# A minibinder against a Chloroflexota glutaredoxin

The target is a glutaredoxin family protein from a Chloroflexota bacterium, or possibly one domain of it.

Target sequence: MTSNGSDQYRTEVILVTKDACHLCDVAEQILIALGRTLPIRIVKEQIAEKSEFFDRVPVVLIDNCVVSEGKIDLEAVRSAVVAQRLGTGASLLDRDDKR

The binder is an 81-residue miniprotein with this starting sequence: SQTMTLNYTHKGYKVTLILTIDEENPEPGSGIGEIYIDGEEEEVVELKPYKEEAKSIYELINNTLYDLADRAYAIVDRLAQ

This is the structural model for those sequences.
């Protein structure tokens, strides 16, 4: 079974973090581990101290929707990636432009 | 069996968490969690399924990884004193 790498698209997974945040470091490693089986691109974003999310980090977003926060739910993130890819994968099948 | 490995740095120490689960026999004590700090084995924990708190193997993995991370955090903090 070939990976989704042949599609050239990876699901962007945003990890909102802050400095000196142990849970944020663990969350990043969980996402990296997930990326071994699913085609994702992890984007880390530093949160501003006055943001309403400051006390909620780490926060994981896909397509601008919060999927998990605090202690990251691996199953929730995996399911959200799969769901996003199924929608994107269908639209990728109509690519008629040259490569 | 299935193995997950997390690697990160905490207070300058290299932390490695290794979780090995026997997918075919998820009974109590059917897996192992290991904590390495700077390559030295610090702790080995028998995996206990969270039947009361885990509804799937993914949730069990999730809870166990965070338990290992909490333990590693405490170990590193003692070392850093």
């Amino acid at each position: 079974m070939t990976s989704n790498g042949s599609d050239q698209y990876r699901t962007e997974v945003i990890l909102v973090t802050k400095d000196a945040c142990h849970l944020c470091d663990v969350a990043e490693q969980i996402l990296i581990a997930l990326g071994r089986t699913l085609p994702i691109r992890i984007v880390k974003e530093q949160i501003a101290e006055k943001s309403e999310f400051f006390d909620r980090v780490p926060v994981v977003l896909i397509d601008n929707c919060v999927v998990s926060e605090g202690k990251i739910d691996l199953e929730a993130v995996r399911s959200a990636v799969v769901a996003q890819r199924l929608g994107t994968g269908a639209s990728l099948l109509d690519r008629d432009d040259k490569r | 069996s299935q193995t997950m490995t997390l690697n990160y740095t905490h207070k300058g120490y290299k932390v490695t968490l290794i979780l090995t689960i026997d997918e075919e026999n998820p009974e109590p004590g059917s897996g192992i969690g290991e904590i390495y700090i700077d390559g030295e084995e610090e702790e080995v924990v028998e995996l206990k399924p969270y039947k009361e708190e885990a509804k799937s193997i993914y949730e069990l993995i999730n809870n166990t990884l965070y338990d290992l991370a909490d333990r590693a955090y405490a170990i590193v903090d003692r070392l850093a004193q």

The site spans the target's helical residues between H22 and A33, its loop from G70 to D73, and the helical L74, E75 and R78. The binder meets it mainly with strand 1 and helix 2. All structures and effects on binding here come from computation, not experiment.

Every change is made in the binder. Each mutant is compared with the reference, the best design up to that point.

## Strand 1 and the length of helix 2

The first mutant is S56A/E59I/Y73M. Loop residue S56 hydrogen-bonds to target E75, while in helix 2, E59 grazes E75 and Y73 rests against target H22. The combination is expected to weaken binding. M73 still reaches H22, but A56 and I59 make no lasting contact. The lost hydrogen bond may contribute, though no change is tested alone.

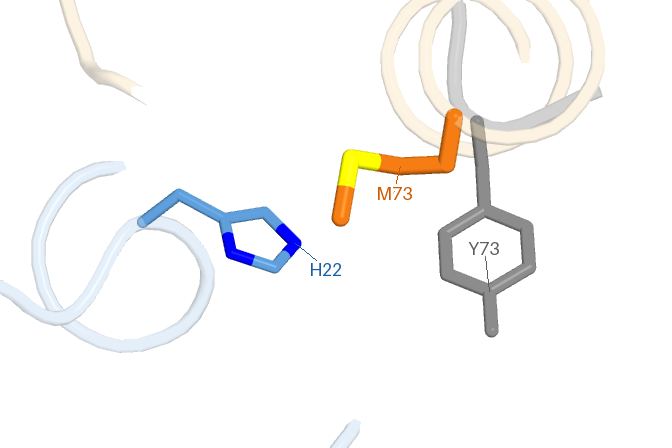
Y73M beside target H22, with the old side chain gray, the new one orange and the target blue. Here and below, any dashes link polar atoms that lie close in one sampled model; the description keeps to bonds found in a majority of the models.

N7M/A69E alters strand residue N7, which has a backbone hydrogen bond with target Q29, and helix residue A69, which lies against target V26. The prediction is a large loss for binding. No reliable pose emerges. Glutamate may be too large and charged to sit beside a valine.

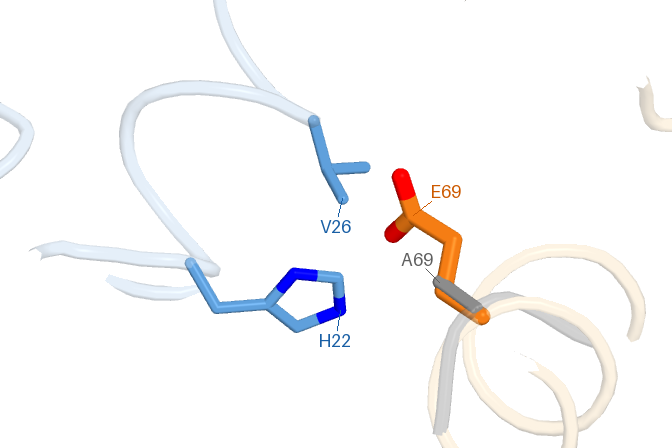
A69E with target H22 and V26.

Y66W enlarges a helix residue that contacts target L23, V26, I30 and K71 and hydrogen-bonds to the backbone of I72. The modelled grip neither tightens nor loosens, so the starting design remains the reference. Tryptophan keeps these interactions and adds packing against I72. Either ring apparently serves, since both offer a broad surface and a hydrogen-bond donor.

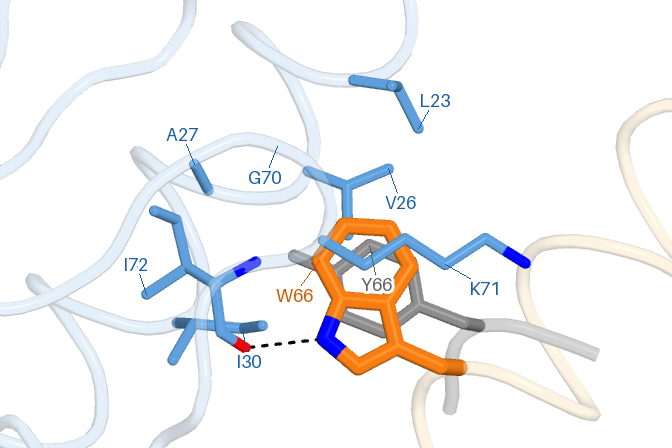
Y66W among target L23, V26, I30, K71 and I72.

L6Q/Y73F changes the strand leucine lying against target Q29 and the tyrosine beside target H22. Assessed computationally, this mutant falls far short of the reference. Its placement is uncertain, so contacts cannot separate the cost of a polar residue at 6 from that of losing the hydroxyl at 73.

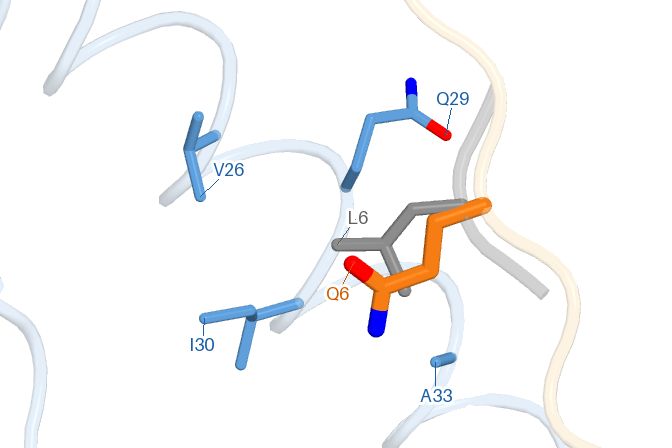
L6Q near target V26, Q29, I30 and A33.

L6N/T9I/N62M combines L6 with its strand neighbor T9, which brushes target D25, and helix residue N62. That asparagine hydrogen-bonds to the backbone of target I72 and L74 and packs against D73 and L74. With these changes installed, the design is predicted to be a far inferior binder. It has no dependable pose. Methionine cannot reproduce the amide's hydrogen bonds, but either strand change could also be responsible.

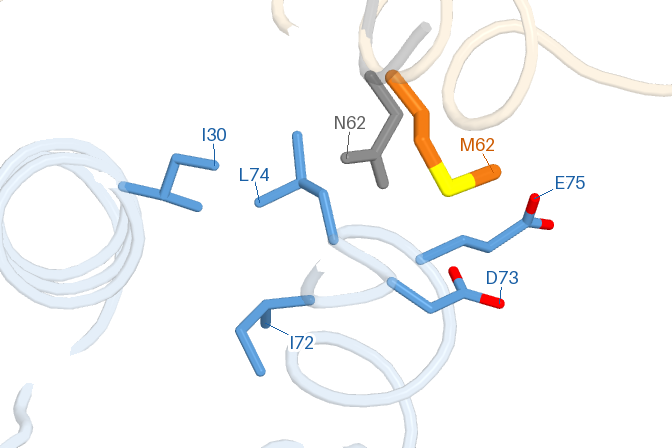
N62M beside target I30 and I72 through E75.

S56Y/Y73F replaces the serine bonded to target E75 and the tyrosine against target H22. In the model, the pair strongly disfavors binding. The complex is poorly defined. A bulky ring may not fit where serine does, although Y73F could share the cost.

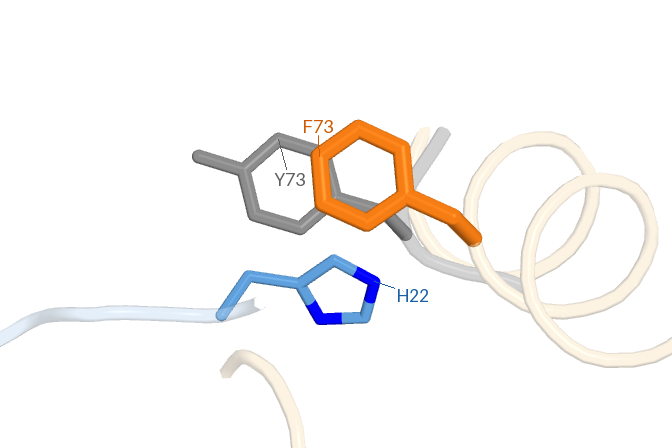
Y73F next to target H22.

## The middle of helix 2 and its surroundings

T64A changes a helix residue with no persistent target contact. It is expected to improve binding, and this mutant becomes the reference. A64 makes no such contact either, so the interface offers no explanation. Alanine favors helices more than threonine does and may steady helix 2.

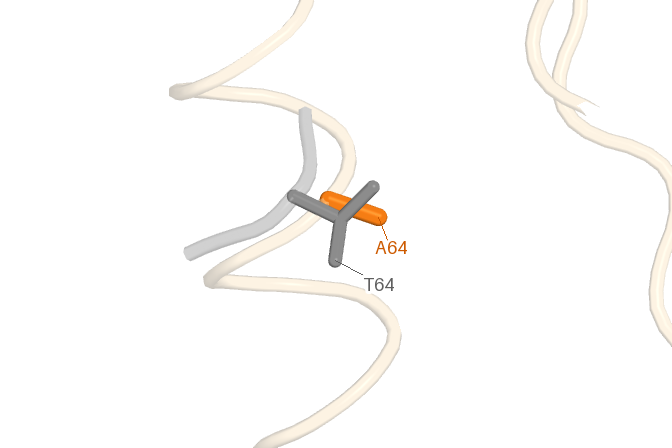
T64A, with no target residue close enough to draw.

In Y8L/S30E/N62V, strand residue Y8 covers target H22, D25, V26 and Q29, loop residue S30 has no regular partner, and N62 bonds to the target backbone. The computed result is a gain, and all three changes carry forward. L8 keeps the tyrosine's contacts except H22, E30 stays uninvolved, and V62 packs against target K71, I72 and L74.

Elsewhere, binder M4 reaches target A33 and binder Y58 reaches target L74. Binder Y66 leaves target I30 and shifts its hydrogen bond from the backbone of I72 to that of L23, while binder A69 leaves target V26. The benefit may come from this wider repacking and cannot be assigned to one change.

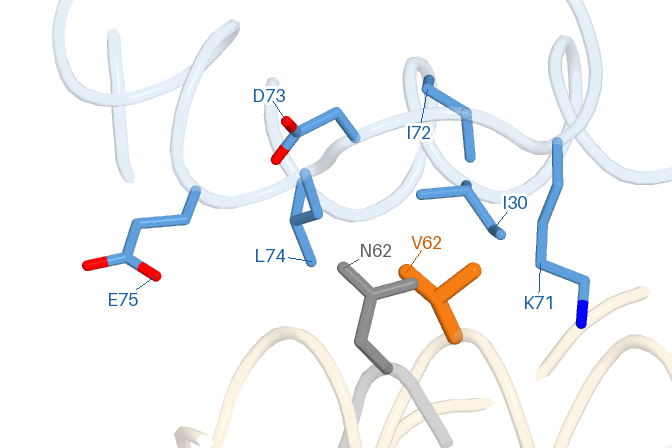
N62V with target I30 and K71 through E75.

L6H/V62L replaces the leucine against target Q29 and the new valine against target K71, I72 and L74. The predicted grip loosens sharply. No convincing pose remains. Leucine may fit differently from the compact valine, or histidine may be a poor substitute on the strand.

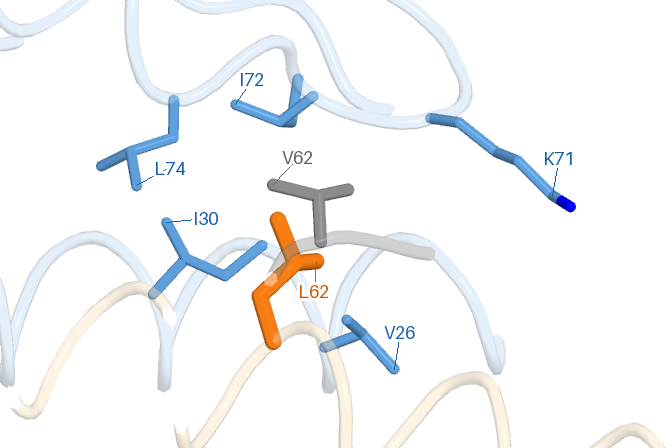
V62L near target V26, I30, K71, I72 and L74.

L65Q alters a helix leucine that packs against target I30. By calculation, the mutant underperforms the reference. Q65 still touches I30, as binder V62 and Y66 now do, but binder M4 loses target A33. A polar amide is probably a poorer partner for isoleucine than leucine is.

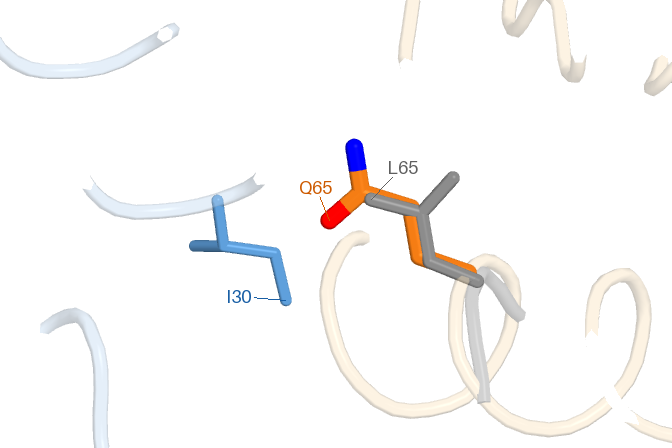
L65Q against target I30.

L8I/V62I/L65R changes three nonpolar residues: L8 over target D25, V26 and Q29, V62 against target K71, I72 and L74, and L65 against target I30. Together they are predicted to make a much poorer binder. The model cannot place it reliably. Arginine beside I30 is a plausible cause, given the glutamine result, but the isoleucines are not tested separately.

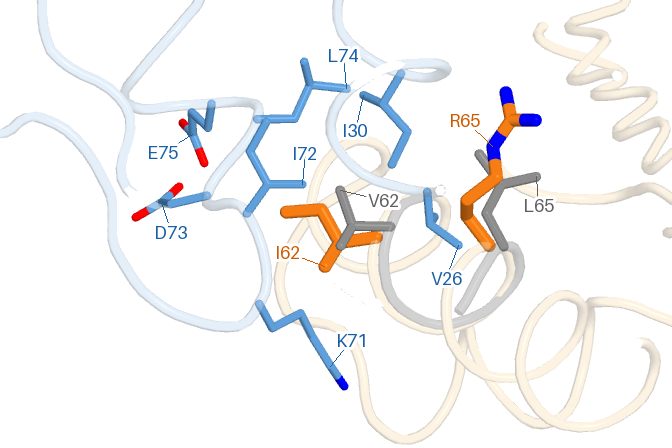
V62I and L65R with target V26, I30 and K71 through E75.

G29L/V62N changes a loop glycine with no sustained target contact and the valine against target K71, I72 and L74. The pair favors binding in the model and gives the new reference. N62 recovers its hydrogen bonds to the backbone of target I72 and L74, while L29 finds no steady partner. Binder H10, I61 and Y66 gain contacts with target H22, L74 and I30, respectively. Pairing the amide with backbone groups probably helps, though L29 could act indirectly.

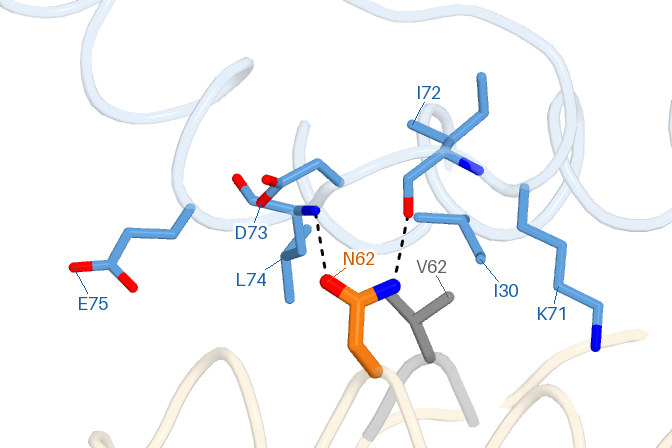
V62N beside target I30 and K71 through E75.

## The tyrosines of helix 2 and their neighbors

L6Q/Y66I/Y73R replaces L6 against target Q29, Y73 against target H22 and V26, and Y66, which spans target L23, V26, I30 and K71 and bonds to the I72 backbone. It is expected to weaken binding greatly. No trustworthy pose is found. Isoleucine lacks the reach and donor shared by tyrosine and tryptophan, which may be part of the reason.

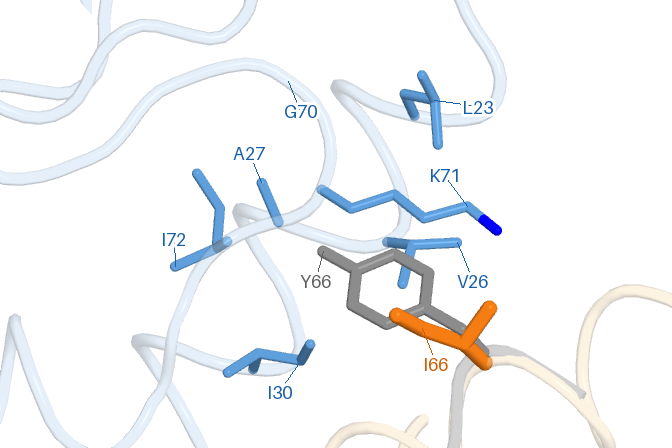
Y66I among target L23, V26, I30, K71 and I72.

S56N/Y58D alters the serine bonded to target E75 and helix residue Y58, which lies against target L74, E75 and R78 and hydrogen-bonds to R78. The prediction is essentially no difference, and the reference stays. N56 preserves the bond to E75, while D58 keeps the same neighbors and forms a salt bridge with R78. Charge pairing may offset the loss of the ring.

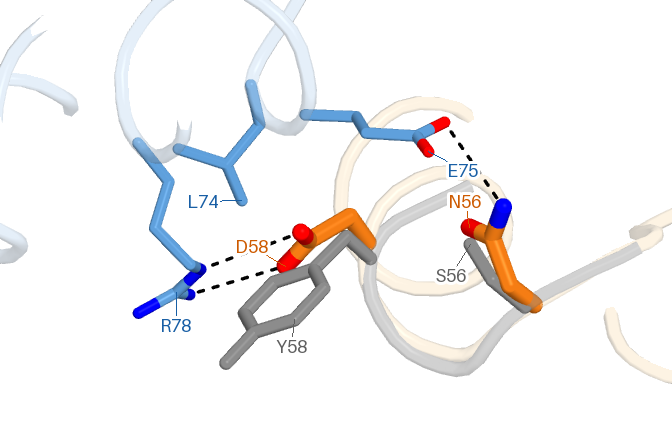
S56N and Y58D with target L74, E75 and R78.

Y58D/D70Q/Y73N repeats the change beside target R78, adding helix residues D70, now only skimming target K71, and Y73, against target H22 and V26. The computed grip is much looser. D58 again pairs with R78, but Q70 has no stable contact. N73 hydrogen-bonds to H22 without the tyrosine's packing, and binder H10 also leaves H22. Since Y58D is tolerated alongside S56N, reduced cover over H22 and V26 is a reasonable suspect.

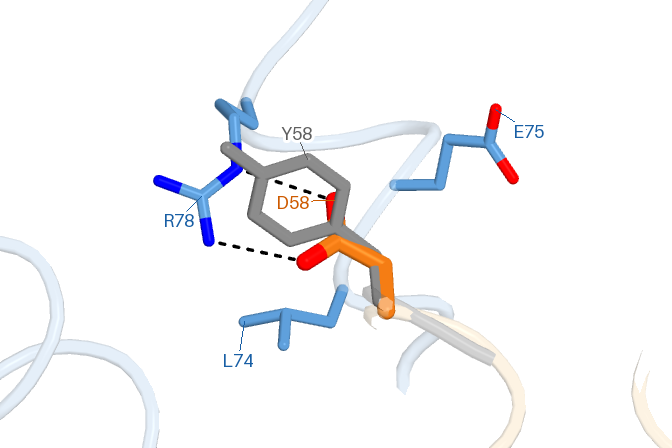
Y58D facing target L74, E75 and R78.

L6R/Y58H replaces the leucine against target Q29 and the tyrosine bonded to target R78. In the calculations, this mutant performs far below the reference. With no credible pose, contacts cannot explain why, although it is another costly combination that removes L6.

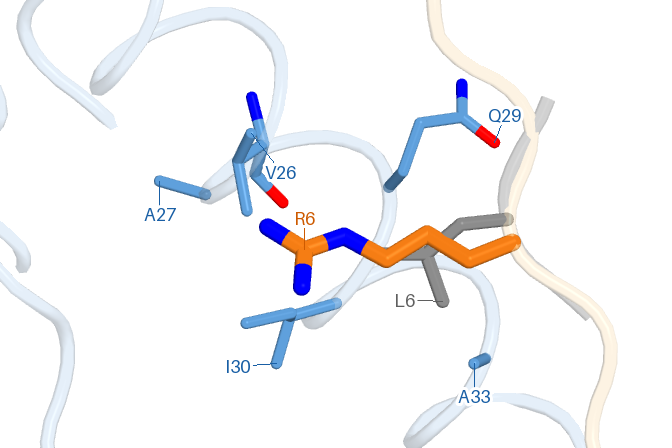
L6R near target V26, Q29, I30 and A33.

S56D/Y66M changes the serine bonded to target E75 and the tyrosine spanning target L23, V26, I30 and K71. With both installed, the binder is predicted to be greatly inferior. Its position on the target is unresolved. Aspartate could repel E75, and methionine offers neither a ring nor a donor for the target backbone.

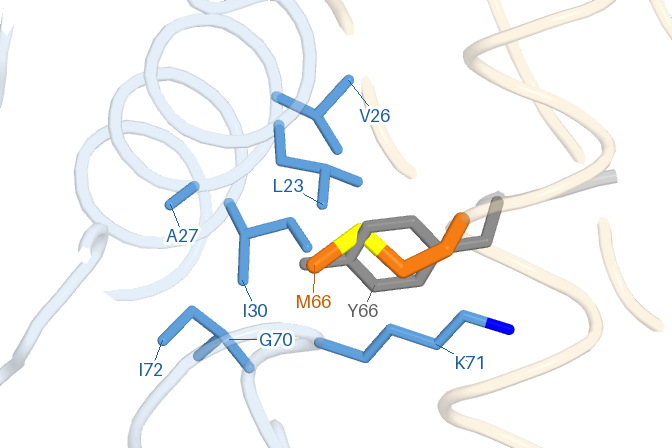
Y66M among target L23, V26, I30, K71 and I72.

L6V/L8M/Y58F alters L6 against target Q29, L8 against target D25 and V26, and Y58 against target L74, E75 and R78. The combination strongly disfavors modelled binding. V6 touches target D25, V26 and Q29, M8 shifts to H22 and D25, and F58 contacts T37, L74 and R78 without a hydrogen bond. The backbone bond between binder N7 and target Q29 also disappears. A displaced strand and the lost bond to R78 may both contribute.

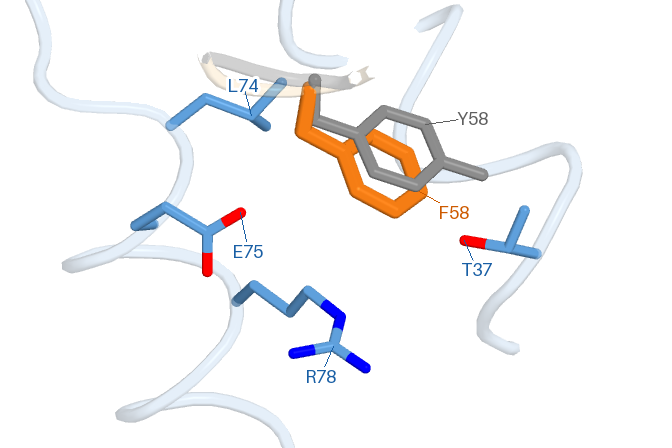
Y58F with target T37, L74, E75 and R78.

## The complete interface

The best design is the reference established by G29L/V62N. It differs from the start by Y8L/G29L/S30E/T64A, with position 62 back to asparagine. It is predicted to bind far better than the starting design, with a confidently modelled interface.

Final sequence: SQTMTLNLTHKGYKVTLILTIDEENPEPLEGIGEIYIDGEEEEVVELKPYKEEAKSIYELINNALYDLADRAYAIVDRLAQ

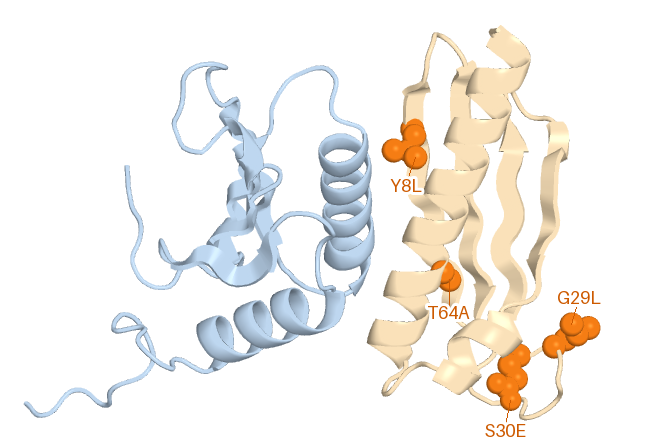
The final complex, with the target pale blue, the binder pale orange and side chains that differ from the start as orange spheres.

The predictions favor nonpolar cover over target L23, V26 and I30. Binder position 65 does better with leucine than glutamine, and position 66 accepts a large ring with a donor, tyrosine or tryptophan. On the strand, the favored arrangement has L6 and L8 flanking the backbone bond from N7 to target Q29. Binder H10 and Y73 cover target H22. Every mutant replacing L6 or Y73 fares worse, though always with other changes present.

Around target I72 to R78, the predictions favor matched polar groups. These are asparagine at binder 62 for the target backbone, a small neutral donor at 56 for E75, and tyrosine at 58 for R78, or aspartate when paired with N56. Valine is also workable at 62, and alanine is preferred to threonine at 64, away from the target. The predictions argue against polar or charged side chains facing target I30 and, less certainly, against an acid beside target V26 or E75 and the removal of the rings at binder 66 and 73.